Biochemist: The target, a hemerythrin HHE cation binding domain protein from Chrysiogenaceae, offers a helical surface where acidic and basic side chains crowd around hydrophobic ones. How does a nanobody satisfy such a mixture?

The target sequence is MALIQELIHDHKELFCLLDEVRQLGVGNETGRQKLMGAKKALLAHLEKEDRHLYPKLEQASRQDPRLGKIYSSFASEMDEISRFAVAFFEHPWEEKNRLDFARDFGKLYATLRQRISREESILYREFEKLST

The starting nanobody is QVKLEESGGGLVQAGGSLRLSCAASGRGFILYNVGWFRQTPGKERELVAAIEWLDGTTHYADSVKGRFTISRDNAKSTVYLQMNSLKPEDTAVYYCAAFRTGEPDPYWGPGTQVTVSS

Here is the predicted structure of the unmutated complex.
Amino acid sequence: MALIQELIHDHKELFCLLDEVRQLGVGNETGRQKLMGAKKALLAHLEKEDRHLYPKLEQASRQDPRLGKIYSSFASEMDEISRFAVAFFEHPWEEKNRLDFARDFGKLYATLRQRISREESILYREFEKLST
Amino acid sequence: QVKLEESGGGLVQAGGSLRLSCAASGRGFILYNVGWFRQTPGKERELVAAIEWLDGTTHYADSVKGRFTISRDNAKSTVYLQMNSLKPEDTAVYYCAAFRTGEPDPYWGPGTQVTVSS
């Protein structure tokens, strides 16, 4: 399976897990277990990008200033979003803080959705150009 | 890519405690295993403790088990080494390193001196 197809599949899997967490809530063990599963899925996906996607884009960007701007923007944002996401997943969510959970989950969900849309429409297409 | 800087070293009496911090900047730090290593003059660096990136599994050298605790705060891009019940044998320069399978060279910090007096 090509790398980009695998990354897009990871995005779909992540949002399936996040949708289940939203339905289950964090007031129960099943919901908290799904939350940890979503964390692991996100981190494994990010590690795959950091290992196999970003180094190739970085190398290509040295000869292409246009790609350099794209790469730098996405790389910088990746660090910011990943720290925000991990802080969210590692918070000790329980029933008593379900309103804060709902607010912060909504922020994370929207942030990830917007990021993934830009990855699939911009970043991944630039990567695919390198393979031709 | 990843840049590391240790802090928290110093002079402490035997039996005392210190907490080392390893602050990171750069892309992808939370995706790396992090270890604390130590080195005395004339010897090779030895692993003291490590924490895995994915699930936070910890590893310790036998000489520090029960006395040292490694922990990780990914939101702050920081790894800590809590060192309790310090012994003169723990005197060394302590380095943090970020490493992962398939990358042969770790990223290293510049190190911080820990001196444990009798």

Structural biologist: We can compare mutations against the template, the best design so far. All structures and binding changes here are computed, with no measurement to confirm them. Numbering runs sequentially along each chain. Mutated residues are the nanobody's, and their contact partners are the target's.

Biochemist: The first round changes aspartate 55 to glycine and arginine 100 to threonine. Asp55 grazes Lys40, while Arg100, in CDR3, salt-bridges Asp50 and lies against Arg51. I claim tighter predicted binding. Agree?

Structural biologist: Disagree; it is far weaker, with no reliable docking. Losing the salt bridge may matter, but the mutations aren't separated.

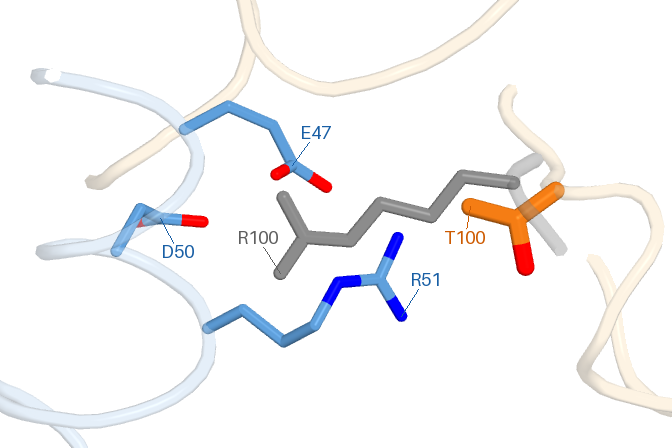
Arginine 100 to threonine, overlaid on the template's pose near Glu47, Asp50 and Arg51, with the old side chain gray, the new orange and target residues blue. The close-ups each come from a single predicted structure, whose polar contacts are dashed; some don't hold up in repeat predictions, and the text doesn't count them.

Biochemist: Is predicted binding worse or better with glycine 28 to threonine and tryptophan 53 to leucine? Gly28, in CDR1, brushes Asp50; Trp53, in CDR2, rests on Leu43 and Glu47.

Structural biologist: Worse, and the pose is uncertain. Leucine may cover that patch less well than a ring, though either mutation could be responsible.

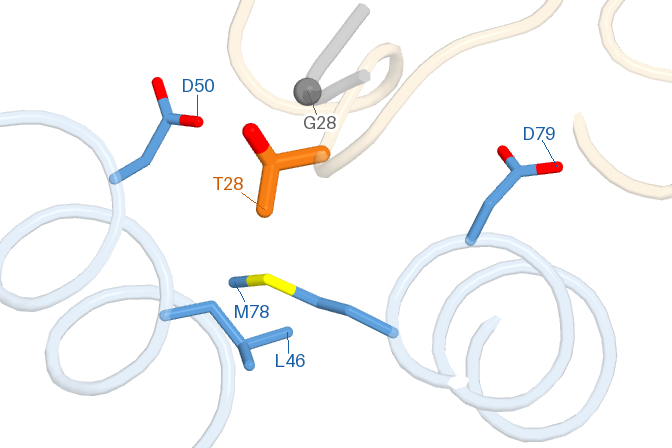
Glycine 28 to threonine, near the target's Leu46, Asp50 and Asp79.

Biochemist: Would ordering glycine 28 to arginine with leucine 31 to isoleucine give me a better binder? Gly28 hardly reaches Asp50; Leu31 contacts Leu46, Glu47 and Asp50.

Structural biologist: Yes, by prediction, and both enter the template. Arg28 salt-bridges Asp50, Ile31 keeps leucine's partners, and Arg100 gains a bridge to Glu47. Positive charge plausibly suits this acidic patch, but neither mutation can take sole credit.

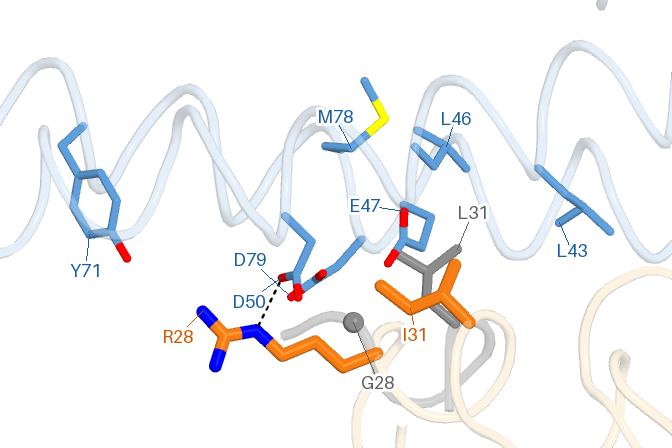
Leucine 31 to isoleucine and glycine 28 to arginine, by the target's Leu46, Glu47 and Asp50.

Biochemist: Trp53 now lies on Leu43, Ala44 and Glu47. My claim is that tryptophan 53 to phenylalanine improves binding.

Structural biologist: The prediction agrees, so we keep it. Phe53 holds Leu43 and Glu47, and the nanobody's Arg27 gains a hydrogen bond to Tyr71. The smaller ring perhaps seats more comfortably.

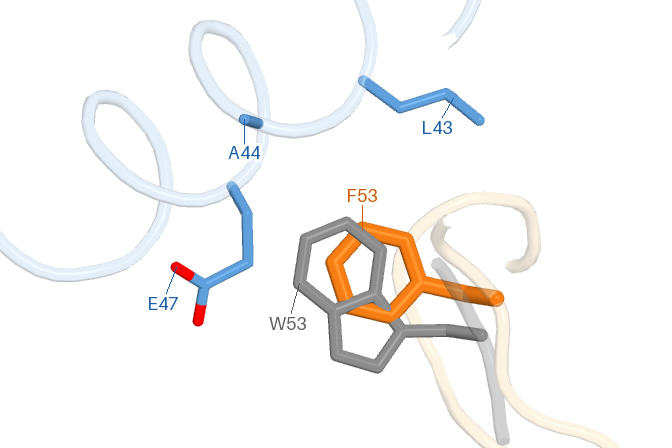
Tryptophan 53 to phenylalanine, beside the target's Leu43, Ala44 and Glu47.

Biochemist: Arg100 bridges Glu47 and Asp50, yet sits near the like-charged Arg51. Worse or better with arginine 100 to leucine?

Structural biologist: Far worse in the prediction, with no dependable pose. Leucine cannot pair with acids, and those bridges apparently outweigh any repulsion.

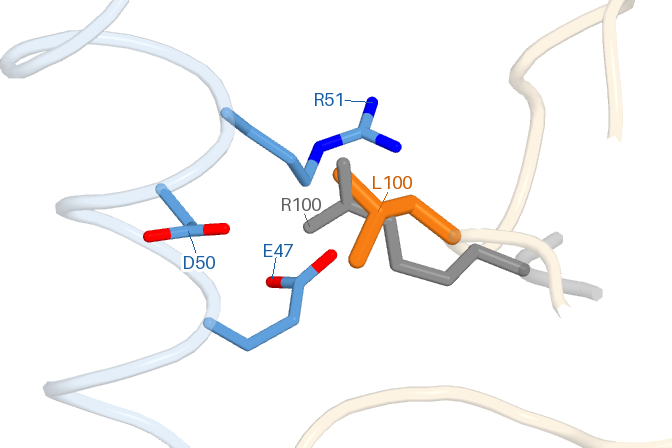
Arginine 100 to leucine, near the target's Glu47, Asp50 and Arg51.

Biochemist: Should I order isoleucine 30 to serine with aspartate 55 to serine? Ile30, in CDR1, touches Leu43 and Ser82; Asp55 skims Lys40.

Structural biologist: No, expect a much weaker binder. Its placement is unresolved. Serine offers little hydrophobic surface at 30, though removing the charge at 55 may contribute.

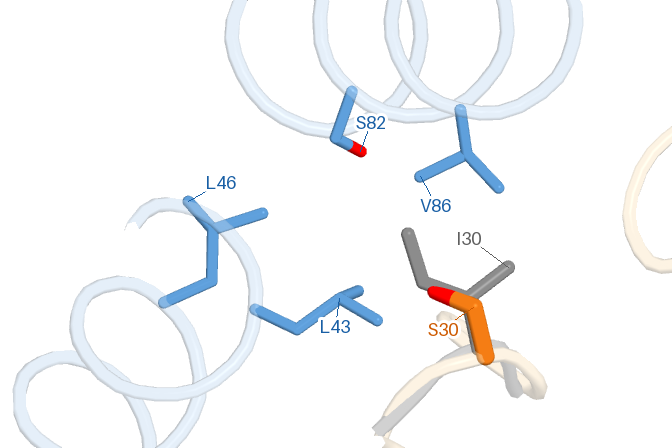
Isoleucine 30 to serine, overlaid on the template's pose near Leu43, Ser82 and Val86.

Biochemist: Suppose I claim that isoleucine 30 to leucine, at that same Leu43 and Ser82 contact, beats the template.

Structural biologist: Agreed, it is predicted to bind better and becomes the template. Leu30 lies against Ser82, Arg83 and Val86, although the nanobody's Arg27 loses Tyr71 and its Arg28 loses a contact with Tyr54. Branching farther from the backbone probably fits this helix better.

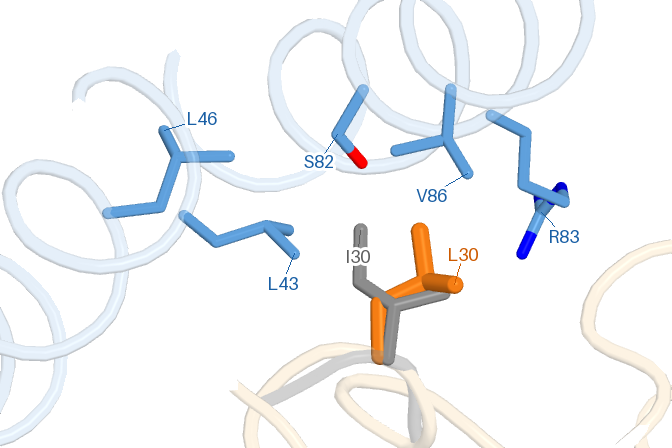
Isoleucine 30 to leucine, among the target's Leu43, Ser82, Arg83 and Val86.

Biochemist: With Leu30 on Ser82, Arg83 and Val86, is leucine 30 to arginine worse or better?

Structural biologist: Much worse, as modelled, and no clear pose emerges. A positive charge is probably unwelcome beside Arg83 and the nonpolar Val86.

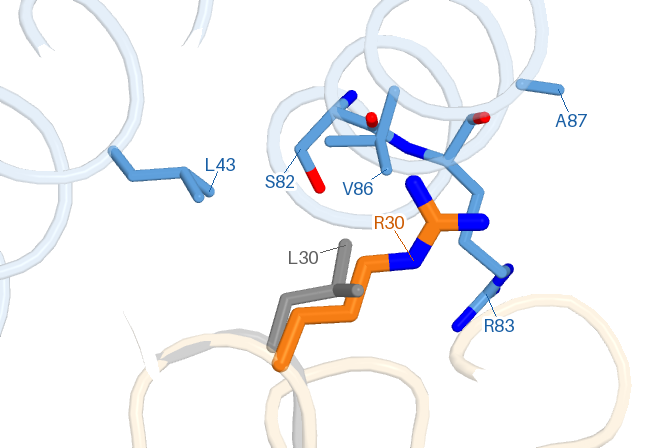
Leucine 30 to arginine, overlaid on the template's pose near Ser82, Arg83 and Val86.

Biochemist: Would arginine 28 to glutamate with arginine 100 to lysine buy me a better binder? Both arginines bridge Asp50, and Arg100 also bridges Glu47.

Structural biologist: No, a far poorer one is predicted. Glu28 puts negative charge next to Asp50, and Lys100 bridges only Asp50. Repulsion and the lost pairings could both contribute.

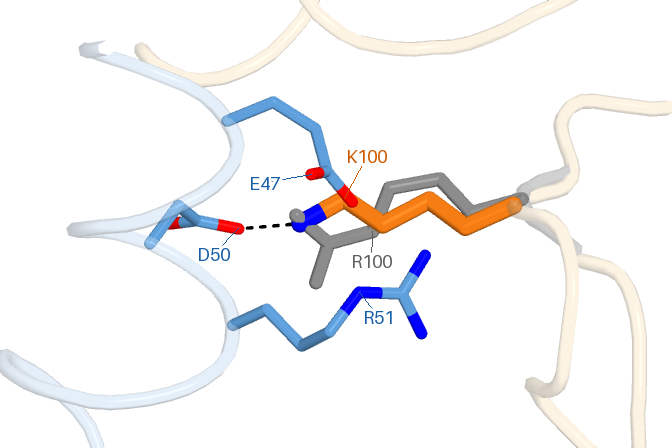
Arginine 100 to lysine, by the target's Glu47, Asp50 and Arg51.

Biochemist: Next claim: arginine 100 to histidine, replacing the bridges to Glu47 and Asp50, is an improvement.

Structural biologist: I disagree; computed binding is weaker. His100 hydrogen-bonds to Asp50 and leans on Arg51. The nanobody's Glu103 gains a bridge to Arg51, while its Asp55 and Asn74 lose contacts. Short and mostly neutral, histidine seems unable to serve both acids.

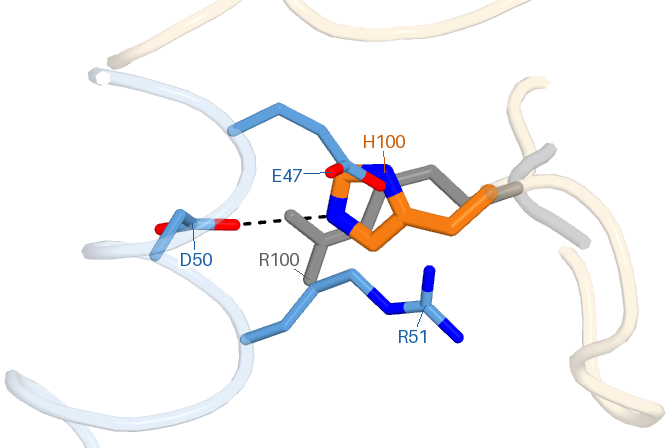
Arginine 100 to histidine, near the target's Glu47, Asp50 and Arg51.

Biochemist: Worse or better with arginine 27 to threonine and threonine 101 to lysine? Arg27 now salt-bridges Asp79, and Thr101 makes a backbone hydrogen bond with Arg51.

Structural biologist: Neither; predicted binding is about equal, and the template stays. Thr27 still touches Asp79, Lys101 keeps the backbone bond, and Asp55 slips off Lys40. The Asp79 bridge looks dispensable, unless the mutations offset each other.

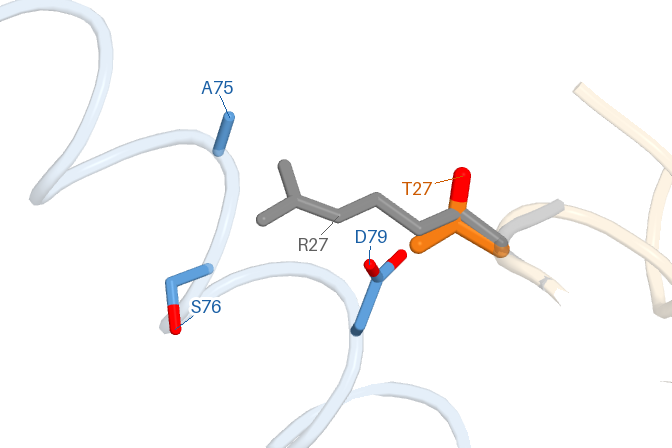
Arginine 27 to threonine, beside the target's Ala75, Ser76 and Asp79.

Biochemist: Glu103, in CDR3, only just reaches Arg51. Is glutamate 103 to glutamine worth ordering?

Structural biologist: No, it is predicted to bind less well. Gln103 makes no lasting contact, and Asp55 leaves Lys40. Even a loose attraction to Arg51 may help.

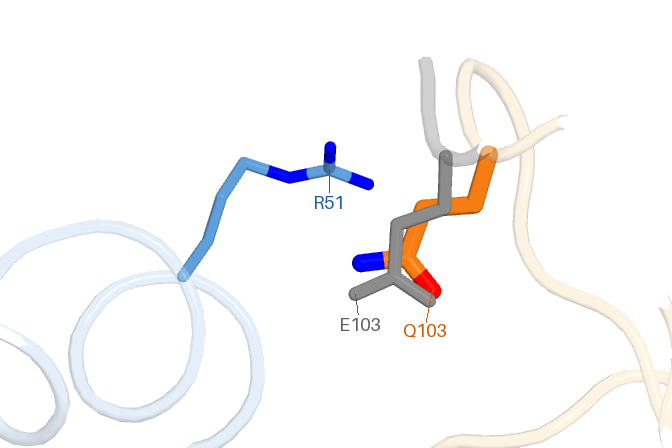
Glutamate 103 to glutamine, near the target's Arg51.

Biochemist: Phe53 covers Leu43 and Glu47; Arg100 bridges Glu47 and Asp50. I claim phenylalanine 53 to arginine with arginine 100 to alanine binds better.

Structural biologist: The prediction disagrees strongly: it is far worse, without a trustworthy pose. Ring and bridges vanish together, so blame can't be divided.

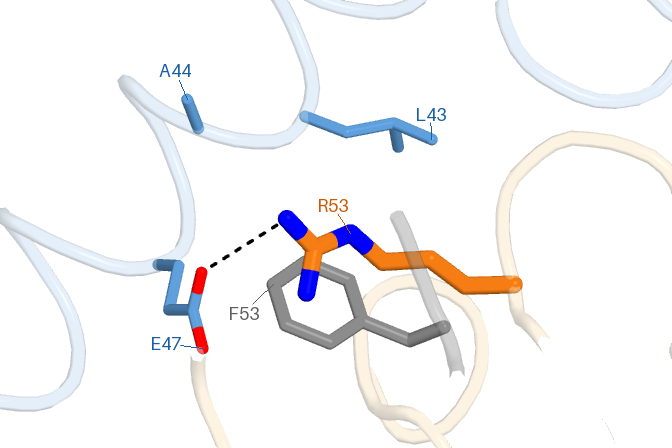
Phenylalanine 53 to arginine, by the target's Leu43, Ala44 and Glu47.

Biochemist: Leu54, in CDR2, nestles against Lys40, Leu43 and Ala44. Worse or better with leucine 54 to tryptophan?

Structural biologist: Predicted binding is far worse. Trp54 retains only Lys40, while Leu30 loses Arg83 and Arg100 no longer lies against Glu47. The bulky ring probably shifts the interface.

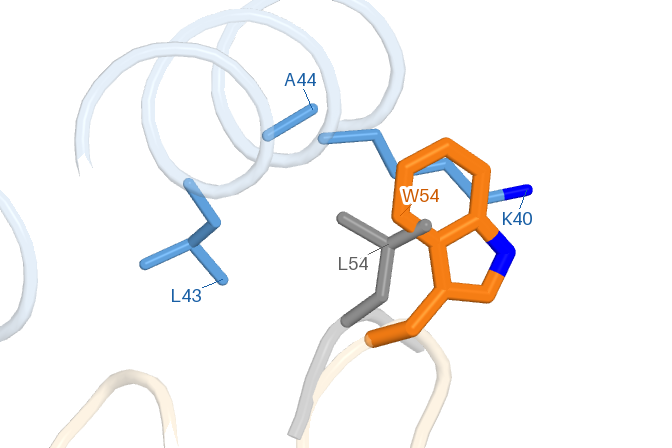
Leucine 54 to tryptophan, near the target's Lys40, Leu43 and Ala44.

Biochemist: Would ordering leucine 30 to isoleucine with phenylalanine 53 to lysine pay off? Leu30 contacts Ser82, Arg83 and Val86; Phe53 contacts Leu43 and Glu47.

Structural biologist: No, expect much weaker binding, with no settled pose. Earlier templates docked with Ile30, so I suspect lysine beside the hydrophobic Leu43, though it isn't isolated.

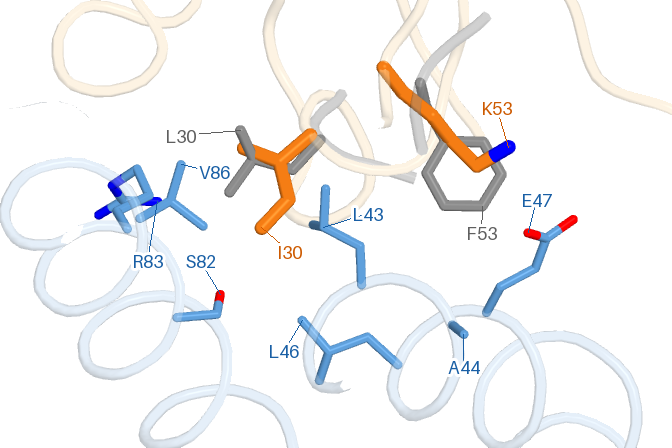
Leucine 30 to isoleucine and phenylalanine 53 to lysine, near the target's Leu43, Glu47, Ser82 and Val86.

Biochemist: Leucine 54 to glycine removes the side chain lying on Lys40, Leu43 and Ala44. I say it binds better. Agree?

Structural biologist: Disagree; it is modelled as far weaker. Gly54 merely grazes Lys39 and Leu43, and Leu30 loses Arg83. Taken with tryptophan, this suggests the spot needs a medium-sized side chain.

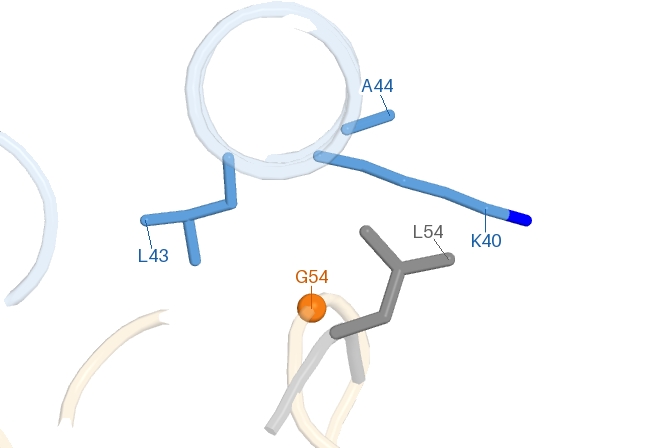
Leucine 54 to glycine, beside the target's Lys40, Leu43 and Ala44.

Biochemist: And threonine 101 to leucine, at the backbone hydrogen bond with Arg51: worse or better?

Structural biologist: Worse, by prediction. Leu101 keeps that bond, so the contacts don't explain the loss.

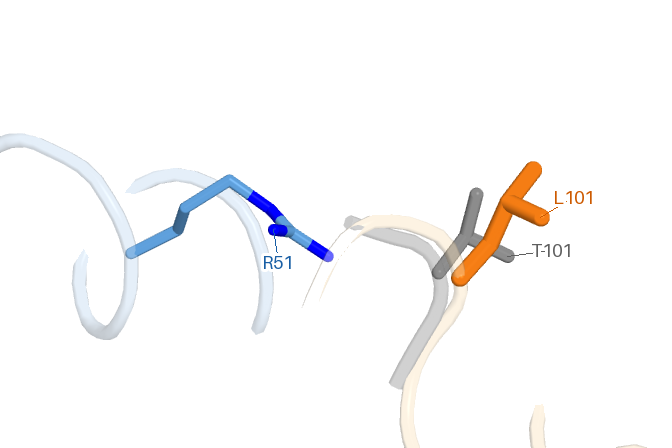
Threonine 101 to leucine, next to the target's Arg51.

Biochemist: Which design comes out best?

Structural biologist: The template carrying Arg28, Leu30, Ile31 and Phe53. It is predicted to bind far better than the start, with a confidently modelled interface.

Its sequence is QVKLEESGGGLVQAGGSLRLSCAASGRRFLIYNVGWFRQTPGKERELVAAIEFLDGTTHYADSVKGRFTISRDNAKSTVYLQMNSLKPEDTAVYYCAAFRTGEPDPYWGPGTQVTVSS

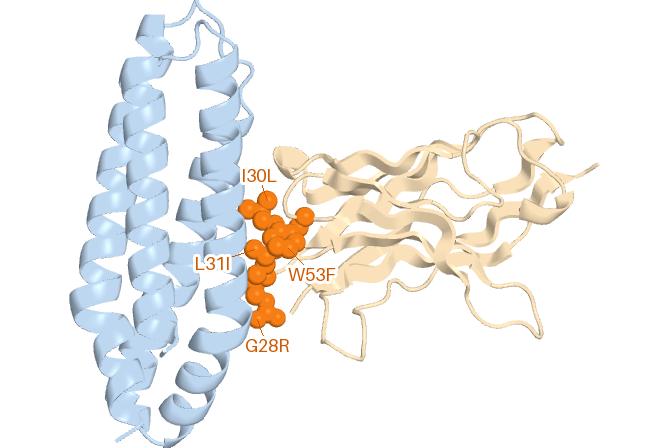
The final complex, with the target pale blue, the nanobody pale orange and side chains that differ from the start as orange spheres.

Biochemist: So what does this target want?

Structural biologist: The predictions favor positive charge facing its acidic patch: the nanobody's Arg100 pairing with Glu47 and Asp50, and Arg28 with Asp50. Around these they favor closely fitted hydrophobic side chains: Leu30 on Ser82, Arg83 and Val86, Ile31 on Leu46, Phe53 on Leu43, and Leu54 on Lys40, Leu43 and Ala44. At the edges, they support keeping the nanobody's Thr101 and Glu103 near the target's Arg51, while position 27 seems more forgiving.

They argue against replacing Arg100, putting arginine at 30, or making 54 very large or very small. An acid at 28 and a positive charge at 53 also look unfavorable, though those appear only alongside other mutations.